# Mutations at the interface of a minibinder with flatworm sorcin

The binder covers a largely helical surface of sorcin from Platyhelminthes, where nonpolar side chains lie between charged residues and neighbouring loops. All structures and binding changes described here are computational predictions, not experimental observations.

Target sequence: MVMDTNSLRHIFSRVDADKSGSISANELQTSLSNGLGTPLNIRTVQLMVAMFDRDMNGTINFNEFLGLFKYVQDWQTCFRRYDRDNSGSIDLNEFSNALISFGYHLSPQFVNLMMRRFDRNRGSIAFDDFIYACVCLQTLTREFSRYDCRGIGHTVFSFEQFLTSAFAVII

Starting minibinder, 69 residues: SMIDHYRAFIRMLEGMLAGVRRELRELRRRGASEAAMQEARARYALIRIVLEKAREVLEELEEEAARNQ

The two are predicted to dock like this:
Amino acid sequence: MVMDTNSLRHIFSRVDADKSGSISANELQTSLSNGLGTPLNIRTVQLMVAMFDRDMNGTINFNEFLGLFKYVQDWQTCFRRYDRDNSGSIDLNEFSNALISFGYHLSPQFVNLMMRRFDRNRGSIAFDDFIYACVCLQTLTREFSRYDCRGIGHTVFSFEQFLTSAFAVII
Amino acid sequence: SMIDHYRAFIRMLEGMLAGVRRELRELRRRGASEAAMQEARARYALIRIVLEKAREVLEELEEEAARNQ
């Protein structure tokens, strides 16, 4: 843990330009970095805001910001385990290794599909896109396992068919 | 057909979204941990996005099929 509450209060106050006591995804985006010197992808920031926005009003207050900042730090620690050259992004092999470490047994074809959806034509996935890809995969996996798809006489999606359909529509 | 595929996919997503919405209400009622609430909110947000996008794709497919019939 590298920052105290007072330091985070200063960051929050700087970002909370209208001093409303809460900040939007766009305001939060400017205070976070993807490790490449650019703002985090807005879709990742929006997803994180949705996670920490307890009253679902589209913004987060200071206490929620503290939790979100800790969440980002935890993902940074995870990402660094796979970003061996500390370049700020991970290639296909590093991404595949991360998924295996998380306990996934996915086909090479599917892992390549994820890579193409999230690598922005760079051949590697930046930290912010890594969060989004992992949270998407985690979430969809959990929902598929909870939802019984083996109904007789209905279209039954295999796990990877479900994931492929979902990732095909996520831009 | 691709239209049948997306209709089935959308039905599944609608069931998932309803289930997560119910889960969020229950977790809030019993005072569940913030970690559990955050995980459920993430699932809700993502399933909504996927459902919205899948509906857009189906609408385009149905319009295209109507033109080609």

Binder helix 1 lays F9, M12 and M16 against an aromatic patch formed by target Y147, F157 and F162. Helix 2 runs from target M51 and R54, past T139 and E143, to V169 and I170. Each design is made from, and compared with, the best so far, called the reference.

## Q38H+E39Q

Q38H+E39Q has essentially no effect on predicted binding. On helix 2, histidine keeps the glutamine's contact with target F52 and adds M51, while Q39 gives up a salt bridge to target R142. The changes may offset each other, or both may matter little. The starting design remains the reference.

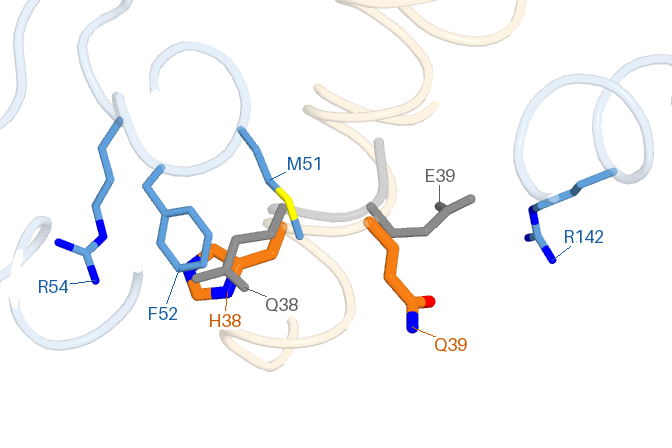
Q38H+E39Q beside target M51, F52 and R142, with old side chains gray, new ones orange and target residues blue. Each close-up shows one of several predicted models, with close polar atoms joined by dashes; a bond that most other predictions lack is treated as absent in the text.

## E34R

Relative to the reference, E34R gives an equivalent binder in the prediction and is not kept. Reversing this helix 2 charge replaces a salt bridge to target R54 with two nearby positive charges, and binder R41 loses its hydrogen bond to the target M51 backbone. The salt bridge therefore appears dispensable.

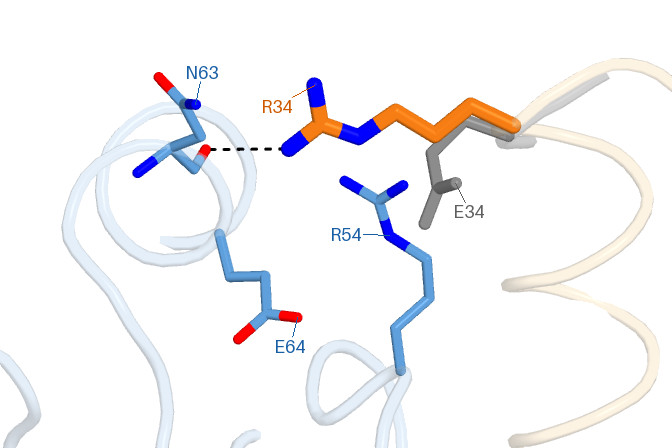
E34R with target R54, N63 and E64.

## R43Q+K53N

Predicted affinity after R43Q+K53N is improved, and this helix 2 pair enters the reference. Binder R43 forms a salt bridge with target E143 but lies near positive R146, whereas Q43 touches only target T139. N53 preserves the contact with target V169 and adds a hydrogen bond to its backbone. Binder R41 also gains one to the target A50 backbone. Reduced repulsion and the new bonds may both contribute.

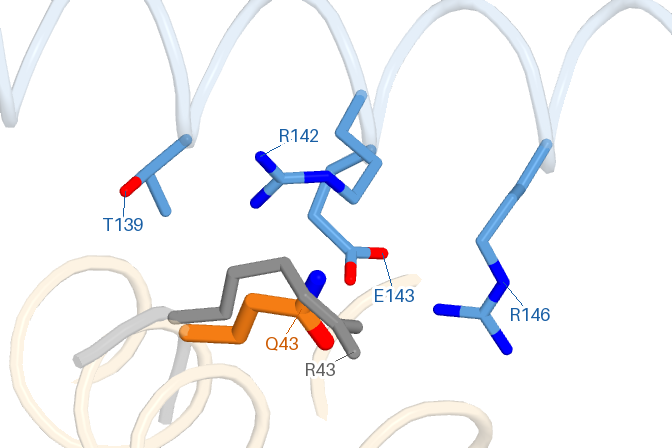
R43Q among target T139, R142, E143 and R146.

## A8W+F9W

A8W+F9W greatly weakens predicted binding and is discarded. In the reference, both helix 1 residues touch target F157, and F9 also fits against F162, S165 and A166. The variant cannot be placed reliably, so its contacts are unknown, although two tryptophans plausibly overcrowd this patch.

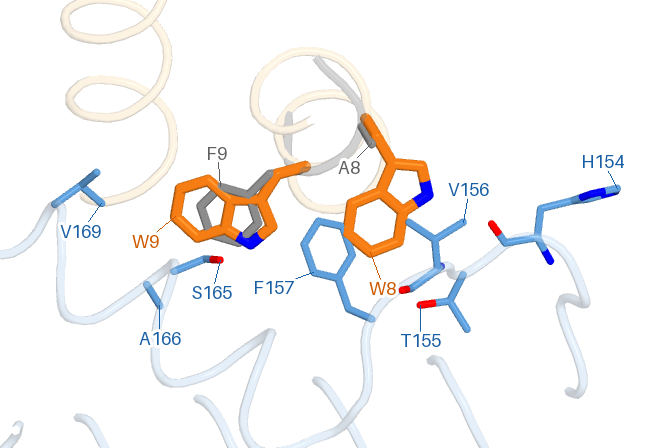
A8W+F9W laid onto the reference pose, near target F157, S165 and A166.

## G19D+R41Y

Compared with the reference, G19D+R41Y is modelled as a poorer binder and is dropped. Position 19 on helix 1 only grazes the target in either form. On helix 2, R41 hydrogen-bonds to the backbone of target A50 and M51 and lies against M51, D53, R54 and M56, whereas tyrosine retains only R54. That loss is the likelier cause, though neither mutation is tested alone.

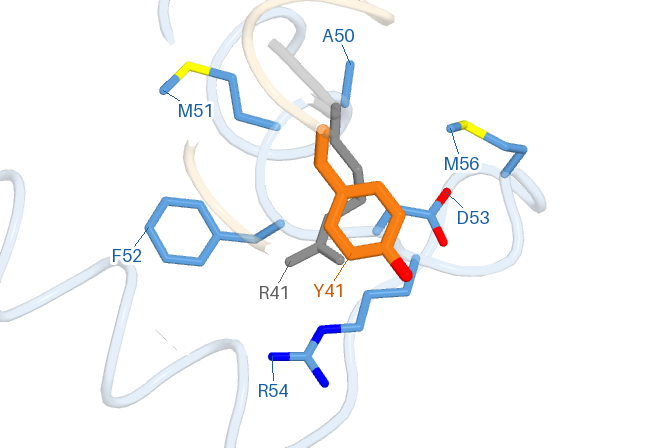
R41Y beside target A50, M51, R54 and M56.

## H5Y+E34P

Computed affinity after H5Y+E34P is reduced, so the reference stands. On helix 1, tyrosine reproduces the histidine's contact with target F157 and hydrogen bond to S165. P34 loses target R54, binder Y6 loses target V169, and binder R41 loses its bond to target A50. Since E34R tolerates a broken salt bridge, proline may instead act by disturbing helix 2.

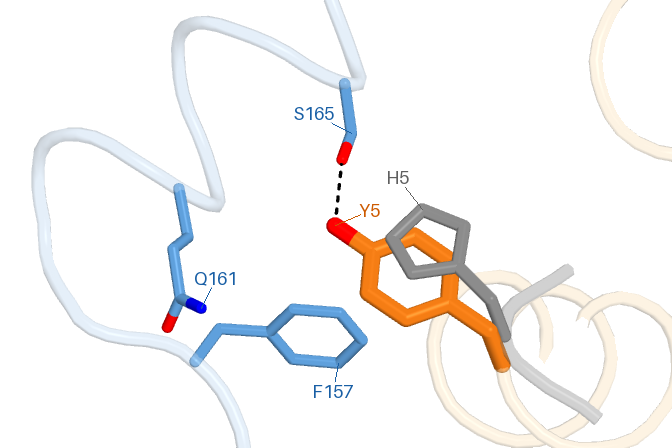
H5Y with target F157, Q161 and S165.

## M12A+E34P

M12A+E34P is predicted to weaken binding and is not carried forward. M12 on helix 1 reaches target F144, Y147, F157 and F162, but alanine reaches only Y147. P34 again loses target R54. An underfilled aromatic patch is a reasonable explanation, but its cost cannot be separated from the proline's.

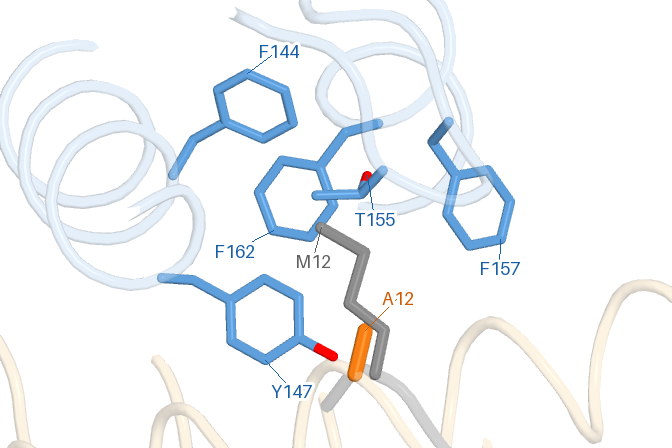
M12A among target F144, Y147, F157 and F162.

## L46I

Against the reference, L46I makes a better predicted binder and is adopted. Leucine on helix 2 contacts target C136, T139 and L140. Isoleucine keeps these and adds target L47 and V135. The two side chains are equal in size, so branching nearer the backbone seems to suit the shape of this mostly nonpolar site.

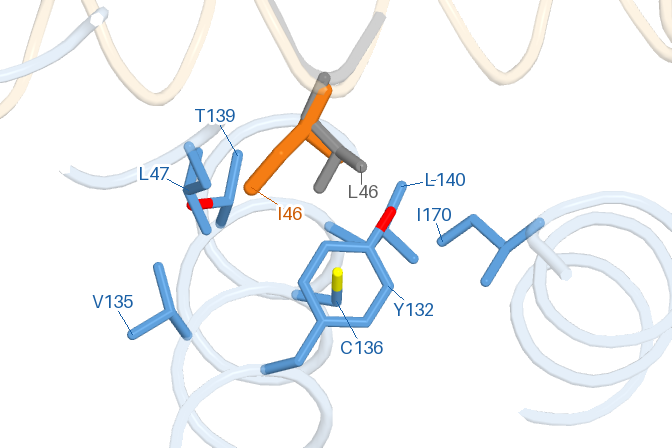
L46I with target L47, V135, C136, T139 and L140.

## M12Y

Expected affinity after M12Y is reduced, and methionine stays. Tyrosine meets the same target residues, F144, Y147, F157 and F162, so the contacts do not explain the loss. A flexible, nonpolar chain may fit among these rings better than a rigid ring bearing a hydroxyl.

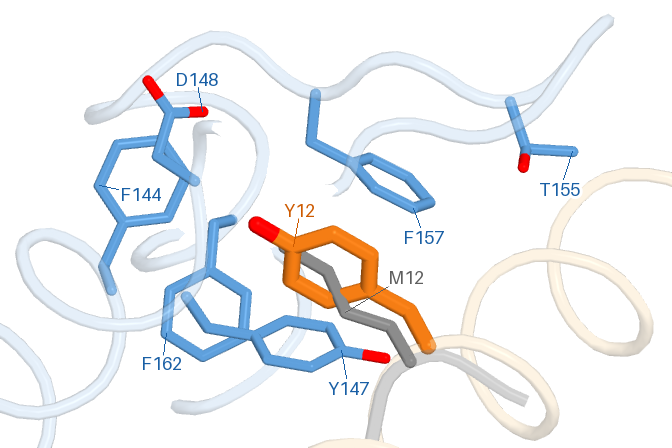
M12Y beside target F144, Y147, F157 and F162.

## F9Y+V20Y

F9Y+V20Y sharply weakens modelled binding and is set aside. On helix 1 of the reference, F9 sits against target F157, F162, S165 and A166, while V20 merely brushes target E143. No dependable binding arrangement emerges for the variant. A buried hydroxyl at position 9 or added bulk at position 20 could be responsible.

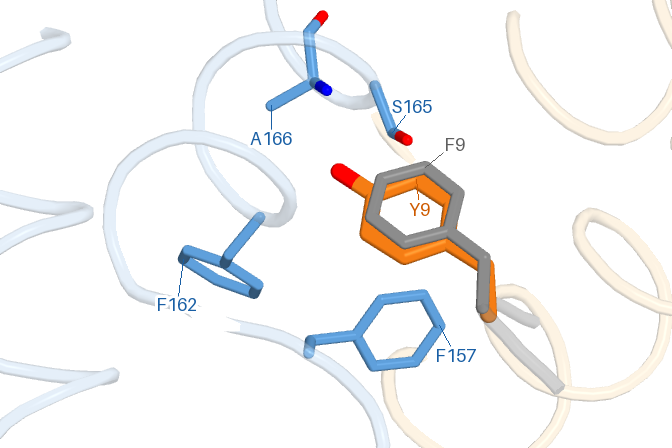
F9Y with target F157, F162, S165 and A166.

## E34W+R41D

Relative to the reference, E34W+R41D is predicted to be a far poorer binder and is rejected. Its position on the target is uncertain. The mutations remove the glutamate that pairs with target R54 and the arginine that bonds to the backbone of target A50 and M51. Aspartate cannot donate such hydrogen bonds and may repel target D53.

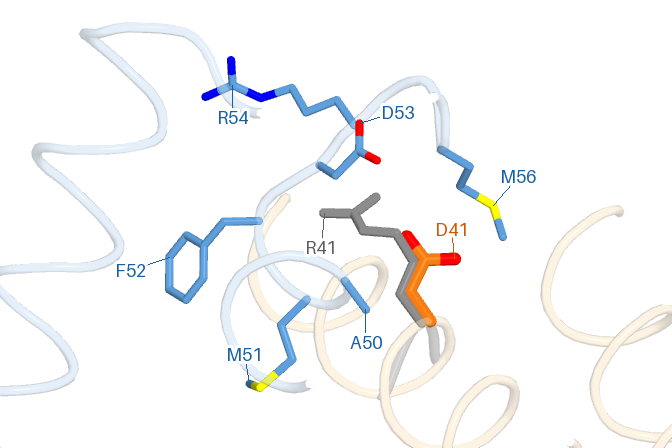
R41D laid onto the reference pose, near target A50, M51, D53 and R54.

## Q43E+V50M

Predicted affinity after Q43E+V50M is greatly reduced, and neither mutation is kept. On helix 2 of the reference, Q43 touches target T139 and R142, and V50 rests on target A166 and I170. The variant binds in a different pose, with E43 lacking a stable partner and M50 meeting target F102. Repulsion from target E143 or crowding by the longer methionine may disfavor the original placement.

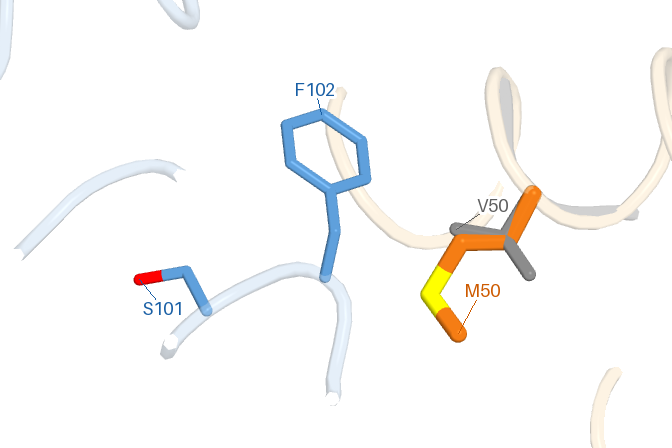
V50M near target S101 and F102, with the old binder laid onto the new pose.

## R28K

R28K has no appreciable effect on computed binding, leaving the reference as it is. Arginine and lysine at this helix 1 position both make only marginal contact with target M56. Conserved charge at a peripheral site is consistent with so little change.

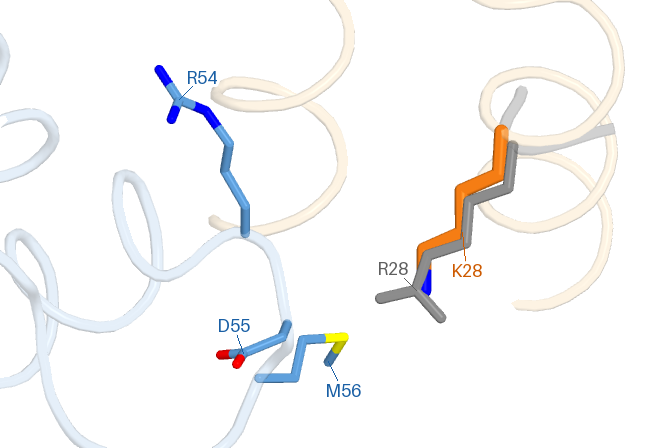
R28K beside target R54, D55 and M56.

## I46E+I47N

Compared with the reference, I46E+I47N yields a much poorer predicted binder and is discarded. Binder I46 occupies the site around target C136 and L140, and its helix 2 neighbour I47 leans on target E143. The variant shifts to another pose, where E46 touches target T77 and forms a salt bridge with R80, while N47 skims target T77 and C78. The cost of burying polar groups probably disfavors the original site.

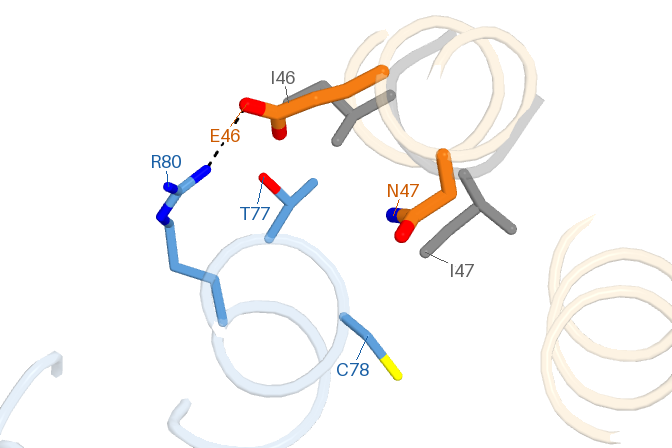
I46E+I47N near target T77, C78 and R80, with the old binder laid onto the new pose.

## F9W+R41F

Modelled affinity after F9W+R41F is much lower, so the reference is retained. W9 keeps target F157, S165 and A166 but trades F162 for V169. F41 lies against target M51, R54 and M56 without arginine's hydrogen bonds to the backbone. Both rings find partners, which suggests that contact alone does not replace the original fit and bonding.

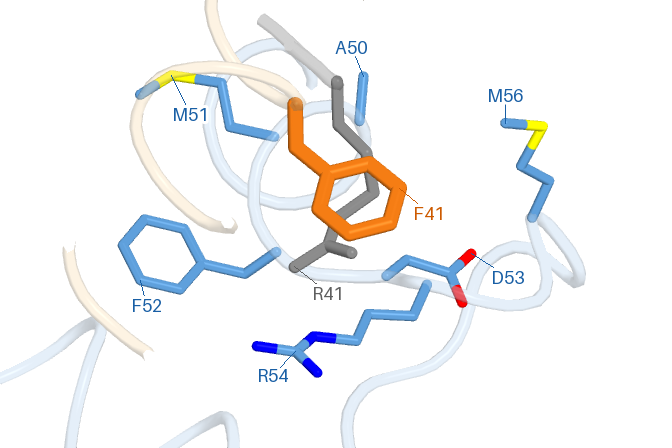
R41F with target A50, M51, R54 and M56.

## Q38I+Q43A

Q38I+Q43A improves predicted binding and becomes the reference. I38 meets target M51 and F52 as glutamine does, but offers them a nonpolar surface. A43 touches target E143 in place of T139 and R142. Binder R41 gains contact with target R54 and loses its bond to A50. Better hydrophobic matching and alanine's preference for helices could each help, but their shares are unresolved.

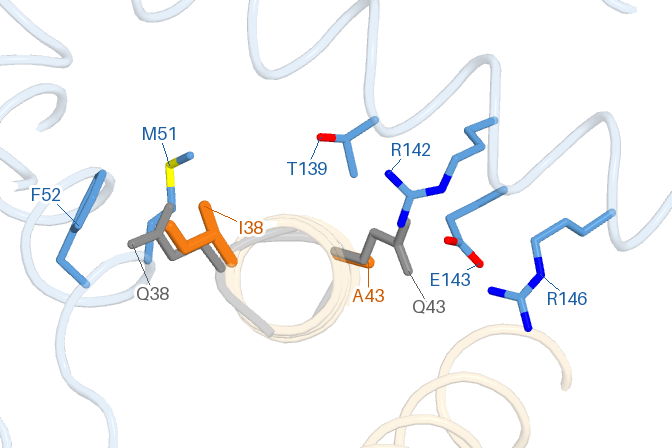
Q38I+Q43A with target M51, F52, T139, R142 and E143.

## V20K

Against the reference, V20K is expected to bind about equally well and is not adopted. Valine on helix 1 scarcely reaches target E143, whereas lysine forms a salt bridge with it. However, the lysine also approaches positive target R146, and binder M16 loses its contact with E143, so gains and losses may cancel.

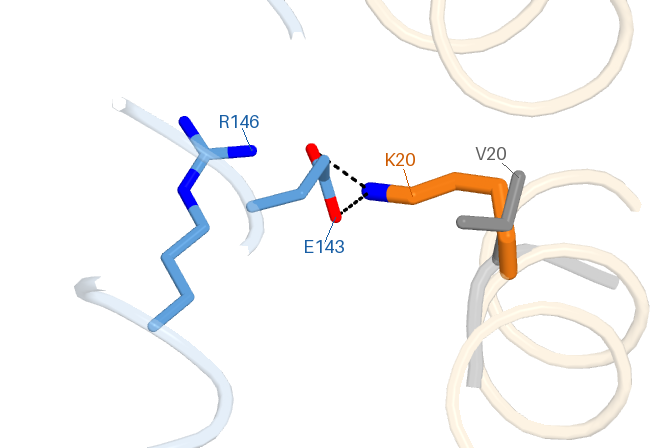
V20K beside target E143 and R146.

## The design with Q38I+R43A+L46I+K53N

The best design overall carries these four helix 2 mutations and is predicted to bind far better than the start, with a confidently modelled interface.

Final sequence: SMIDHYRAFIRMLEGMLAGVRRELRELRRRGASEAAMIEARAAYAIIRIVLENAREVLEELEEEAARNQ

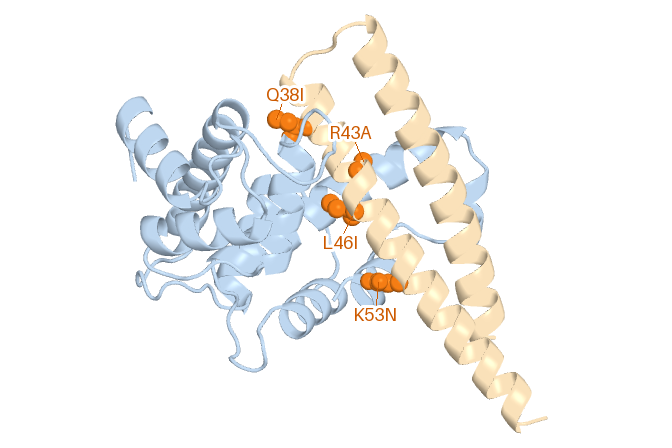
The final complex, with the target pale blue, the binder pale orange and the side chains that differ from the start as orange spheres.

## What this target wants from a binder

On helix 1, the predictions favor phenylalanine at position 9 and methionine at 12, which join M16 in covering the aromatic patch around target F162. On helix 2, they favor isoleucine at 46 for the site around target C136, the only gain traced to a single mutation. Paired mutations also support arginine at 41 to bond with the target M51 backbone, a nonpolar residue at 38, a small uncharged one at 43, compact hydrophobic residues at 47 and 50, and asparagine at 53 to bond with the target V169 backbone.

The predictions disfavor tyrosine at binder position 12. With the caveat that they occur only in pairs, the other changes to avoid are larger rings at 9, alanine at 12, proline at 34, aromatic or acidic residues at 41, and glutamate at 43 or 46. Making or breaking peripheral salt bridges at 20, 34 and 39 changes predicted binding little, so close nonpolar fit and hydrogen bonds to the target backbone appear to matter more.